Biochemist: Which surface of Erwinia TonB does this antibody Fv cover?

Structural biologist: Two helical stretches rich in arginine and lysine, a neighboring strand, and loops bearing aromatic and aliphatic side chains. All structures and binding effects here come from prediction, not laboratory measurement.

Biochemist: The target sequence is: MKILLLLLAITATCPAHADTHGIRYPDRAEQLRITGHAKVLYDIGEDGLVKNIRFTEAEPHYVFEREIVKGMKRWKFEEHHPRKDVPHEFTFASK

The starting design is: VH: DVQLQESGPGLVKPSQSLSLTCTVTGYSITSNNDDNWIRQFPGNELEWMGYIYSSGSTSYNPSLKSRISITRDTSKNQFFLQLNPVTTEDTATYYCARADNTPLTYDYWGQGTLVTVSA VL: DIKMTQSPSLMSASPGEKVTMTCSASSSIYGGYWYQQKPRSSPKPWIYLDDELASGVPARFSGSGSGTSYSLTISSMEAEDAATYYCQQYDINLVTFGAGTKLEIK

Here is the predicted structure of the unmutated complex.
Amino acid sequence: MKILLLLLAITATCPAHADTHGIRYPDRAEQLRITGHAKVLYDIGEDGLVKNIRFTEAEPHYVFEREIVKGMKRWKFEEHHPRKDVPHEFTFASK
Amino acid sequence: DVQLQESGPGLVKPSQSLSLTCTVTGYSITSNNDDNWIRQFPGNELEWMGYIYSSGSTSYNPSLKSRISITRDTSKNQFFLQLNPVTTEDTATYYCARADNTPLTYDYWGQGTLVTVSA
Amino acid sequence: DIKMTQSPSLMSASPGEKVTMTCSASSSIYGGYWYQQKPRSSPKPWIYLDDELASGVPARFSGSGSGTSYSLTISSMEAEDAATYYCQQYDINLVTFGAGTKLEIK
Repeated sequence: MKILLLLLAITATCPAHADTHGIRYPDRAEQLRITGHAKVLYDIGEDGLVKNIRFTEAEPHYVFEREIVKGMKRWKFEEHHPRKDVPHEFTFASK
Repeated sequence: DVQLQESGPGLVKPSQSLSLTCTVTGYSITSNNDDNWIRQFPGNELEWMGYIYSSGSTSYNPSLKSRISITRDTSKNQFFLQLNPVTTEDTATYYCARADNTPLTYDYWGQGTLVTVSA
Repeated sequence: DIKMTQSPSLMSASPGEKVTMTCSASSSIYGGYWYQQKPRSSPKPWIYLDDELASGVPARFSGSGSGTSYSLTISSMEAEDAATYYCQQYDINLVTFGAGTKLEIK
């Protein structure tokens, strides 16, 4: 069973058509039982999409960031409510 | 306007030290990125040498780990390569390159500087 | 100690032909990164995140694959596509490039 990061903390008030997806555990990291965490800042654009993802912490480096970015690109927020410098934390724990 | 530019001596003698500077404009080397050295040999093979992360921590290709050092001067927005000692097999075009650490993609490269190691 | 195989090392294609090149590694966390390089130029990002095209890359290019095995496909060869293509893969603290595929126009 894979550990899926929940998007609930980032989608407090999603519109009905918002598309939010959990962040996948990288397969090889799961096989190697590598755990970690990351902290990001991101912006929400006029179109409700995530922009300008910046990692302020990633441990270990380069293991989880790609899956985080792929997942966050699928997030959708309410349109016409742009925000800047929104924080989020991710935790990757093995089973 | 993101730009990276390599500078340093184009000719180095065997057993000496190779030192290169990458001067960065258009972003801060302390902001959520990796700054890398990548070289291309005369036969066109690419080799990742190492990076310095925005926090200042480094990671090196194991094949170079006994000879390589990557450092930076954040006040000048520059990072540096030192490879010591060198042999003629270190003759290559040296690039500095930025990776936005989110996709591990080298999205900006310098023009490259040829370093020849010759007696 | 990652073993990278990029195949073929050299290939030719006529205009309109479908082109496929491959890249594999002995181990990898992430792959599917591709760079195009033309003579006297730095490599350019071409494909990333397995299948996303970099800015300005024509839609005739596509990437596929997973794990340790990836491919780049050109659906219909054009003369401007003649270049050397490098794959890149990453495994724990090591970035590795393939040896390159030189693609020539017939």

Numbering runs sequentially along each chain. Binder residues carry VH or VL; the others are TonB's.

The first design swaps VH tyrosine 53 to threonine and VL aspartate 50 to glutamate. The tyrosine rests against His61, and the aspartate forms salt bridges with Arg66 and Lys70. Does this strengthen or weaken the complex?

Structural biologist: It is predicted to strengthen it greatly, and this becomes the working design. VH Thr53 only grazes His61, VL Glu50 keeps both bridges, and VH Pro103 now meets Tyr62. Glutamate's longer reach may suit the two basic residues, but either swap could be responsible.

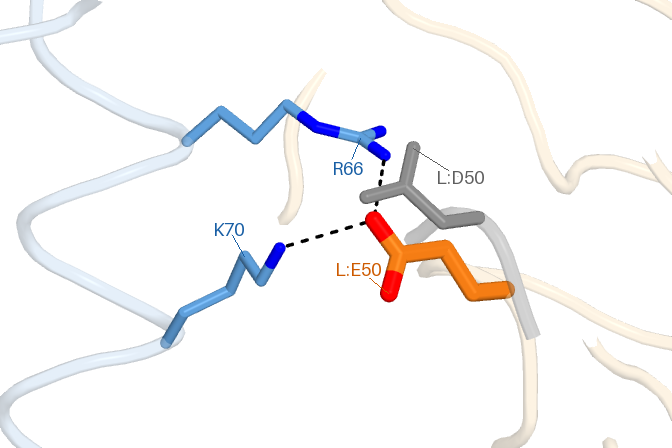
VL aspartate 50 to glutamate beside Arg66 and Lys70, with the old side chain gray, the new one orange and target residues blue. Throughout, dashed lines are the polar contacts of just the one model drawn; only those that persist from model to model count as bonds in the text.

Biochemist: Next come VH serine 57 to lysine, VH threonine 102 to serine and VL isoleucine 92 to phenylalanine. The serine has no steady contact, the threonine skims Glu65, Arg66 and Val69, and the isoleucine brushes Arg28, Leu32, Ile34 and Val63. What happens to binding?

Structural biologist: It likely goes up, and all three swaps join the working design. VH Lys57 pairs with Glu59, VH Ser102 grazes Val69, and VL Phe92 sits firmly against all four neighbors. VH Asn101 also gains a hydrogen bond to Phe55's backbone. The added charge pair and a better-filled hydrophobic patch may both help.

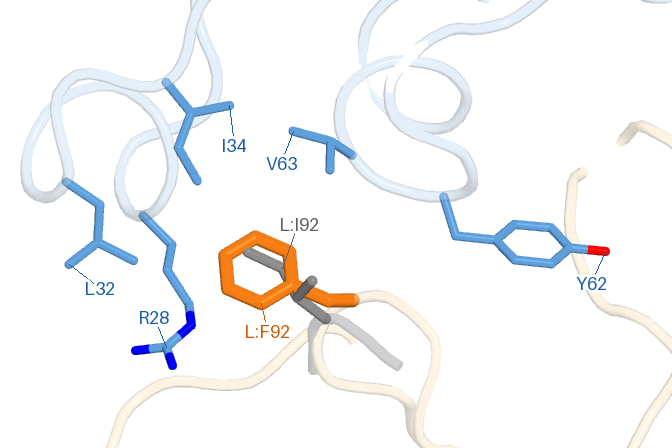
VL isoleucine 92 to phenylalanine among Arg28, Leu32, Ile34, Tyr62 and Val63.

Biochemist: What would you expect from VL glutamate 50 to aspartate, tyrosine 90 to leucine and phenylalanine 92 to glutamate? These hold the two salt bridges, Tyr62 and that hydrophobic patch, respectively.

Structural biologist: Expect much weaker binding, so the working design stays. The pose shifts, although VL Asp50 keeps the bridges and VL Leu90 still meets Tyr62. VL Glu92 pairs with Arg28 but leaves Leu32 and Val63, probably a poor trade.

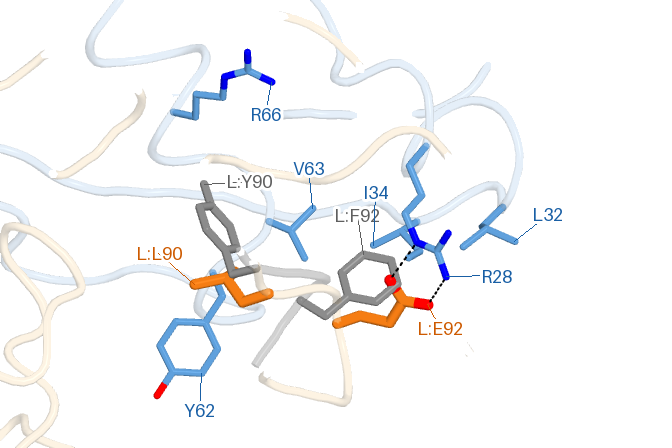
VL phenylalanine 92 to glutamate and tyrosine 90 to leucine, with Arg28, Leu32, Ile34, Tyr62, Val63 and Arg66.

Biochemist: Take VL tyrosine 33 to histidine, leucine 49 to tyrosine and glutamate 50 to glutamine. The tyrosine hydrogen-bonds to Arg66; the other two engage Arg66 and Lys70. Which way does affinity shift?

Structural biologist: Sharply downward, by prediction, with no reliable placement of the binder. Neutralizing the acid while changing two more partners of Arg66 plausibly undoes that cluster.

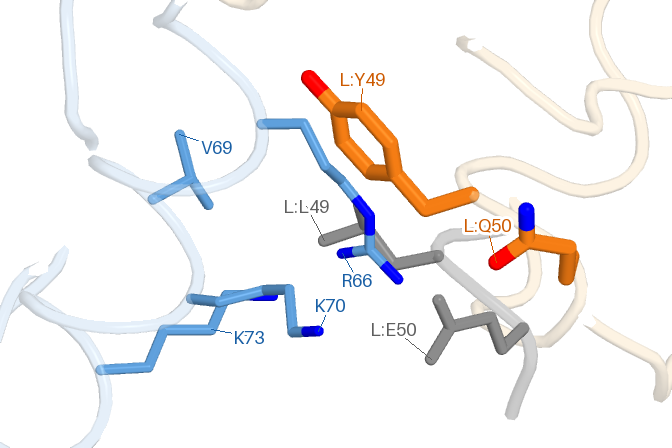
VL leucine 49 to tyrosine and glutamate 50 to glutamine, near Arg66, Val69, Lys70 and Lys73.

Biochemist: How do VH alanine 99 to valine and VL tyrosine 90 to leucine change binding? The alanine grazes Tyr62, and the tyrosine leans on it.

Structural biologist: They erode predicted binding severely. Both replacements keep similar contacts, but VH Asp34 stops packing against Tyr62 and VH Lys57 loses Glu59. The fit around Tyr62 may be sensitive to shape, though the contacts don't settle why.

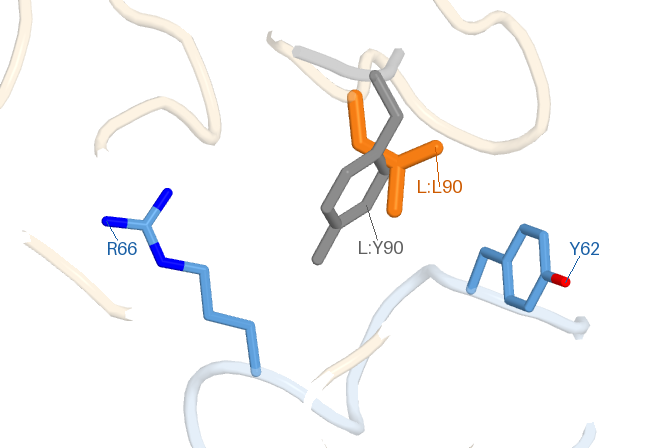
VL tyrosine 90 to leucine beside Tyr62 and Arg66.

Biochemist: Consider VH asparagine 101 to tryptophan, VL glutamate 52 to tryptophan and VL phenylalanine 92 to lysine. The asparagine lies along Arg54 and Phe55, the glutamate brushes Lys73, and the phenylalanine fills its patch. Stronger or weaker?

Structural biologist: Far weaker in the prediction, and the binder's position is uncertain. Lysine would put positive charge beside Arg28 and hydrophobic residues, while both tryptophans add considerable bulk.

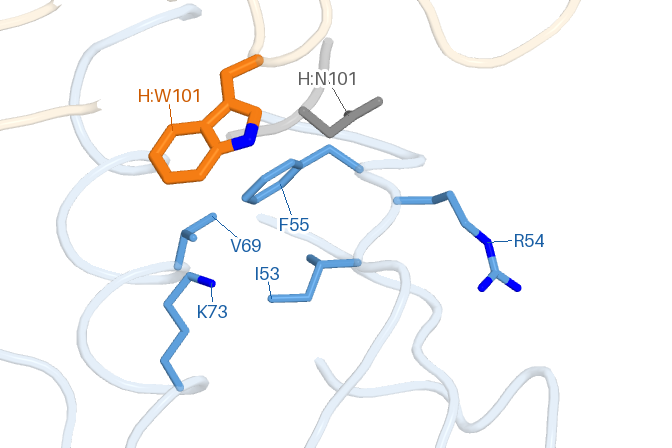
VH asparagine 101 to tryptophan, laid onto the earlier design's pose, with Ile53, Arg54, Phe55, Val69 and Lys73.

Biochemist: What happens with VH aspartate 34 to valine, serine 102 to aspartate and proline 103 to valine? The aspartate hydrogen-bonds to His61 and Tyr62, the serine skims Val69, and the proline nestles against Tyr62, Glu65 and Arg66.

Structural biologist: Binding likely falls a long way. VH Asp102 gains a hydrogen bond to Ile53's backbone, but both valines make only glancing contact. Losing two hydrogen bonds and the proline's packing probably outweighs that gain.

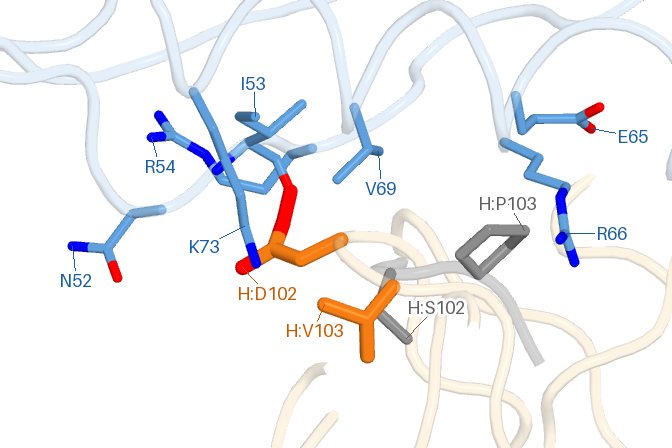
VH proline 103 to valine and serine 102 to aspartate, near Ile53, Arg54, Glu65, Arg66 and Val69.

Biochemist: What would you expect from VH tyrosine 51 to asparagine, with VL glutamate 50 to tyrosine and glutamate 52 to tyrosine? The original tyrosine covers His61 and Tyr62; the glutamates face Arg66, Lys70 and Lys73.

Structural biologist: Expect far weaker binding, with no dependable pose. Two acids disappear opposite a basic helix and an aromatic contact goes too, so either loss could matter.

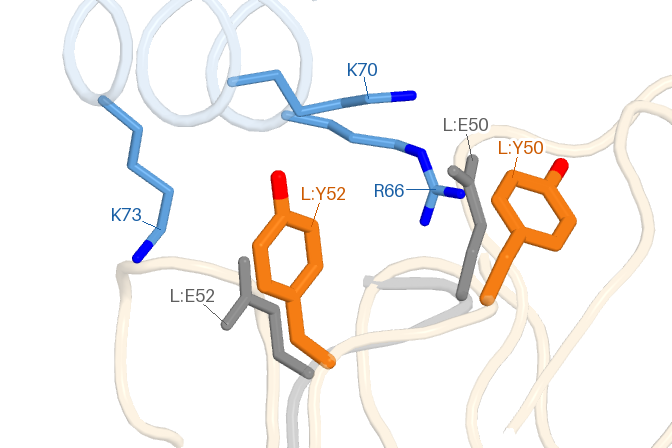
VL glutamate 52 to tyrosine and glutamate 50 to tyrosine, laid onto the earlier design's pose, with Arg66, Lys70 and Lys73.

Biochemist: Predict the direction for VH leucine 104 to histidine, VL tyrosine 33 to arginine and VL tyrosine 90 to lysine. VL Tyr33 bonds to Arg66, and the other two flank Tyr62.

Structural biologist: Affinity likely drops steeply, and no convincing arrangement emerges. The new positive charges may repel Arg66, while Tyr62 would lose hydrophobic neighbors.

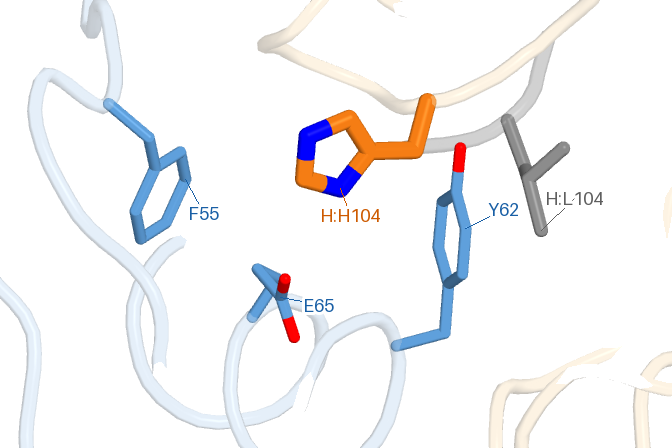
VH leucine 104 to histidine, with Phe55, Tyr62 and Glu65.

Biochemist: How about VH aspartate 34 to glutamine, VL glutamate 50 to tryptophan and VL phenylalanine 92 to leucine? These currently engage His61 and Tyr62, Arg66 and Lys70, and the hydrophobic patch, respectively.

Structural biologist: They badly erode predicted binding, leaving the pose unresolved. Tryptophan cannot form the salt bridges, but with three sites altered, I can't assign the loss to one.

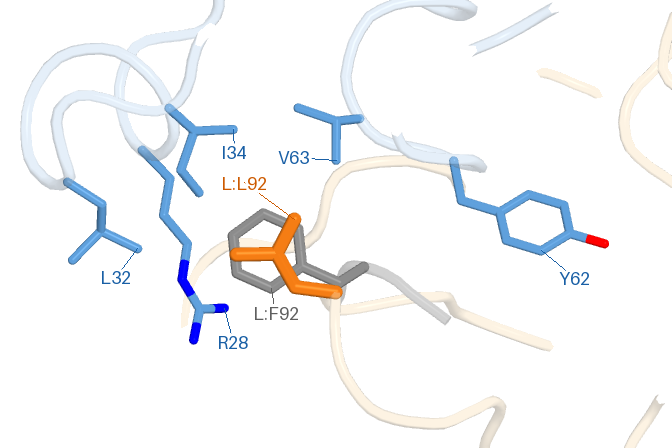
VL phenylalanine 92 to leucine among Arg28, Leu32, Ile34, Tyr62 and Val63.

Biochemist: Do VH asparagine 101 to aspartate and VL phenylalanine 92 to glutamate strengthen or weaken the complex? The asparagine bonds to Phe55's backbone, and the ring spans Arg28, Leu32, Ile34 and Val63.

Structural biologist: They are predicted to weaken it greatly. VH Asp101 scarcely reaches Phe55, perhaps because its side chain cannot donate a hydrogen bond. VL Glu92 pairs with Arg28 and touches Ile34, again giving up much of the patch.

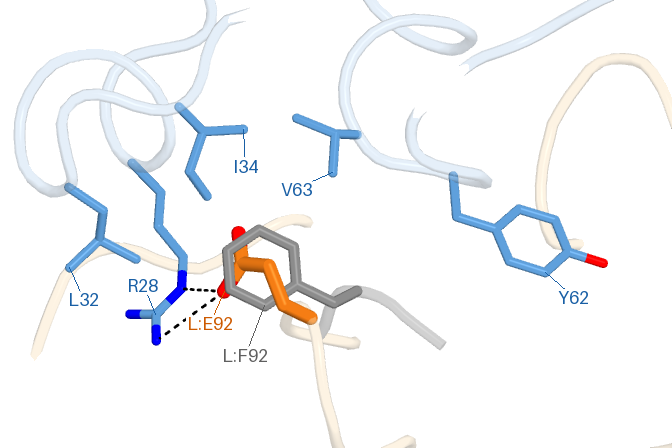
VL phenylalanine 92 to glutamate beside Arg28, Leu32, Ile34, Tyr62 and Val63.

Biochemist: What happens with just VL tyrosine 90 to leucine and phenylalanine 92 to glutamate, replacing the rings against Tyr62 and the patch?

Structural biologist: Binding likely goes far down. VL Leu90 still meets Tyr62, but VL Glu92 retains only Val63. Since VL Glu50 is intact, this pair suffices for a large loss, probably through poorer packing.

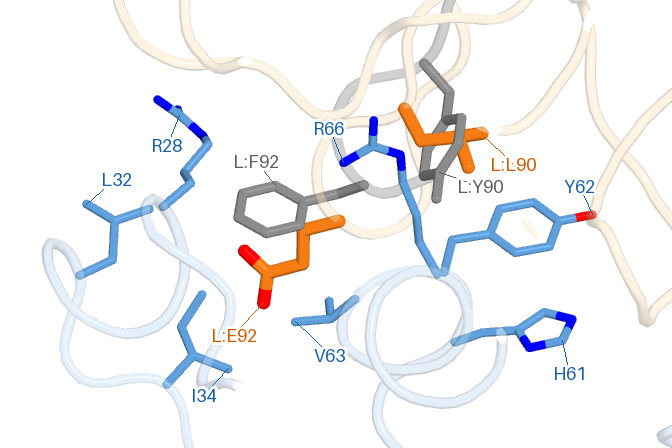
VL phenylalanine 92 to glutamate and tyrosine 90 to leucine, with Arg28, Leu32, Ile34, Tyr62, Val63 and Arg66.

Biochemist: What would you expect from VH asparagine 101 to tryptophan, VL glycine 31 to tryptophan and VL tyrosine 48 to aspartate? The asparagine holds Arg54 and Phe55, the glycine's backbone bonds to Arg66, and the framework tyrosine brushes Lys73.

Structural biologist: Expect much weaker binding. The pose moves, and VH Trp101 spreads over Phe55, Tyr62, Glu65, Arg66 and Val69 without the backbone bond. Neither new VL residue makes steady contact. The added bulk may push the binder out of place.

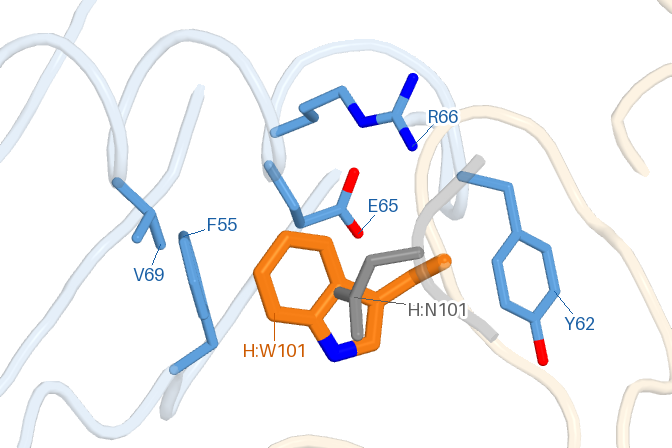
VH asparagine 101 to tryptophan, with the old binder laid onto the new pose, near Phe55, Tyr62, Glu65, Arg66 and Val69.

Biochemist: Which way does affinity move with VL glutamate 50 to aspartate and phenylalanine 92 to glutamate, at the Arg66 and Lys70 bridges and the hydrophobic patch?

Structural biologist: Steeply downward, in the prediction. The pose shifts; VL Asp50 keeps both bridges, while VL Glu92 holds only Arg28. Every design with that glutamate fares poorly, suggesting a salt bridge cannot replace the ring, though the swap never appears alone.

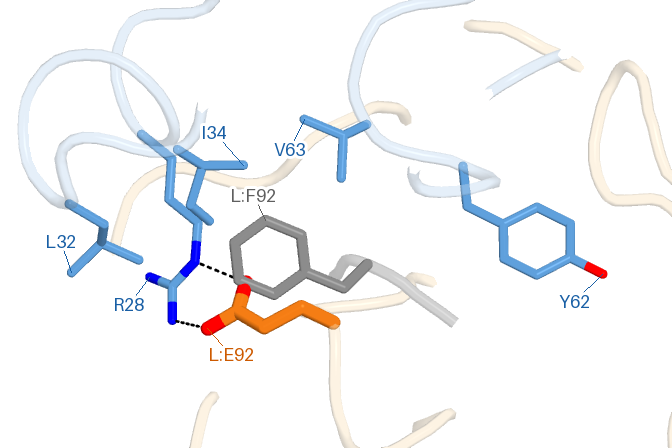
VL phenylalanine 92 to glutamate, with Arg28, Leu32, Ile34, Tyr62 and Val63.

Biochemist: How do VH asparagine 101 to tyrosine, VL tyrosine 30 to tryptophan and VL phenylalanine 92 to valine change binding? They start against Arg54 and Phe55, Arg66, and the patch, respectively.

Structural biologist: They erode it heavily, by prediction. VH Tyr101 trades the backbone bond for one to His61, and VL Trp30 adds Pro26, Arg28 and Val63. VL Val92 only skims Leu32 and Ile34, so the new contacts apparently fail to offset the losses.

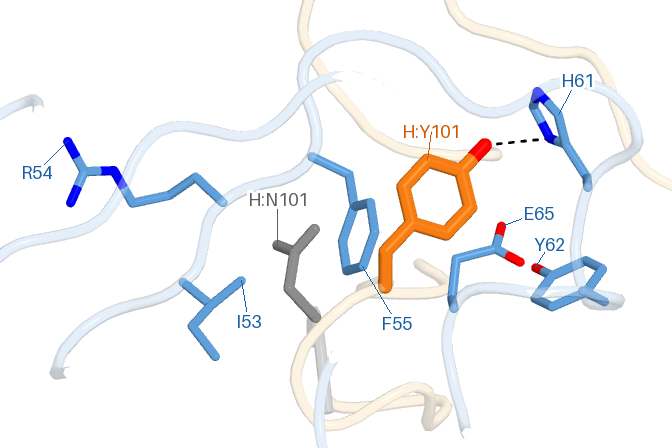
VH asparagine 101 to tyrosine near Arg54, Phe55, His61, Tyr62 and Glu65.

Biochemist: Which design comes out best overall?

Structural biologist: The second, with a confident modelled interface and far better predicted binding than the start. It carries VH Thr53, Lys57 and Ser102 with VL Glu50 and Phe92: VH: DVQLQESGPGLVKPSQSLSLTCTVTGYSITSNNDDNWIRQFPGNELEWMGYITSSGKTSYNPSLKSRISITRDTSKNQFFLQLNPVTTEDTATYYCARADNSPLTYDYWGQGTLVTVSA VL: DIKMTQSPSLMSASPGEKVTMTCSASSSIYGGYWYQQKPRSSPKPWIYLEDELASGVPARFSGSGSGTSYSLTISSMEAEDAATYYCQQYDFNLVTFGAGTKLEIK

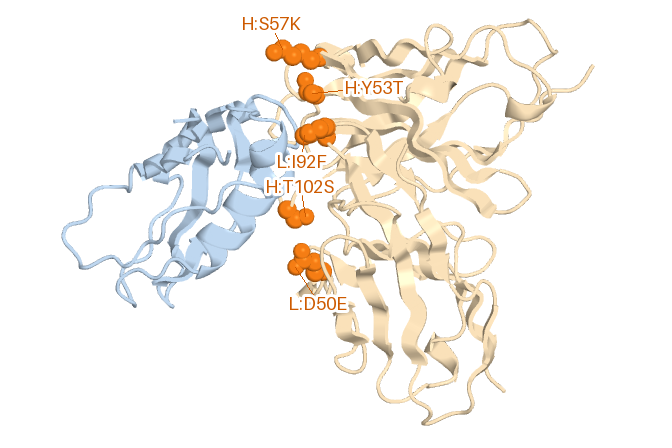
The whole final complex, with TonB pale blue, the binder pale orange and side chains that differ from the start as orange spheres.

Biochemist: So what does this target want from a binder?

Structural biologist: The predictions favor an acid at VL 50 facing Arg66 and Lys70, supported by VL Tyr33, Gly31 and Leu49. They favor a large hydrophobic ring at VL 92 over Leu32, Ile34 and Val63, with VL Asp91 pairing with Arg28. Tyr62 suits close packing from VH Tyr51, Pro103 and Leu104 and VL Tyr90, plus a hydrogen bond from VH Asp34. VH Asn101 suits Phe55's backbone, and VH Lys57 complements Glu59.

They disfavor charged or small residues at VL 92, losing the acid at VL 50, positive charge near Arg66, and bulk at VH 101 or VL 31. Because the swaps all come in groups, each preference remains an inference.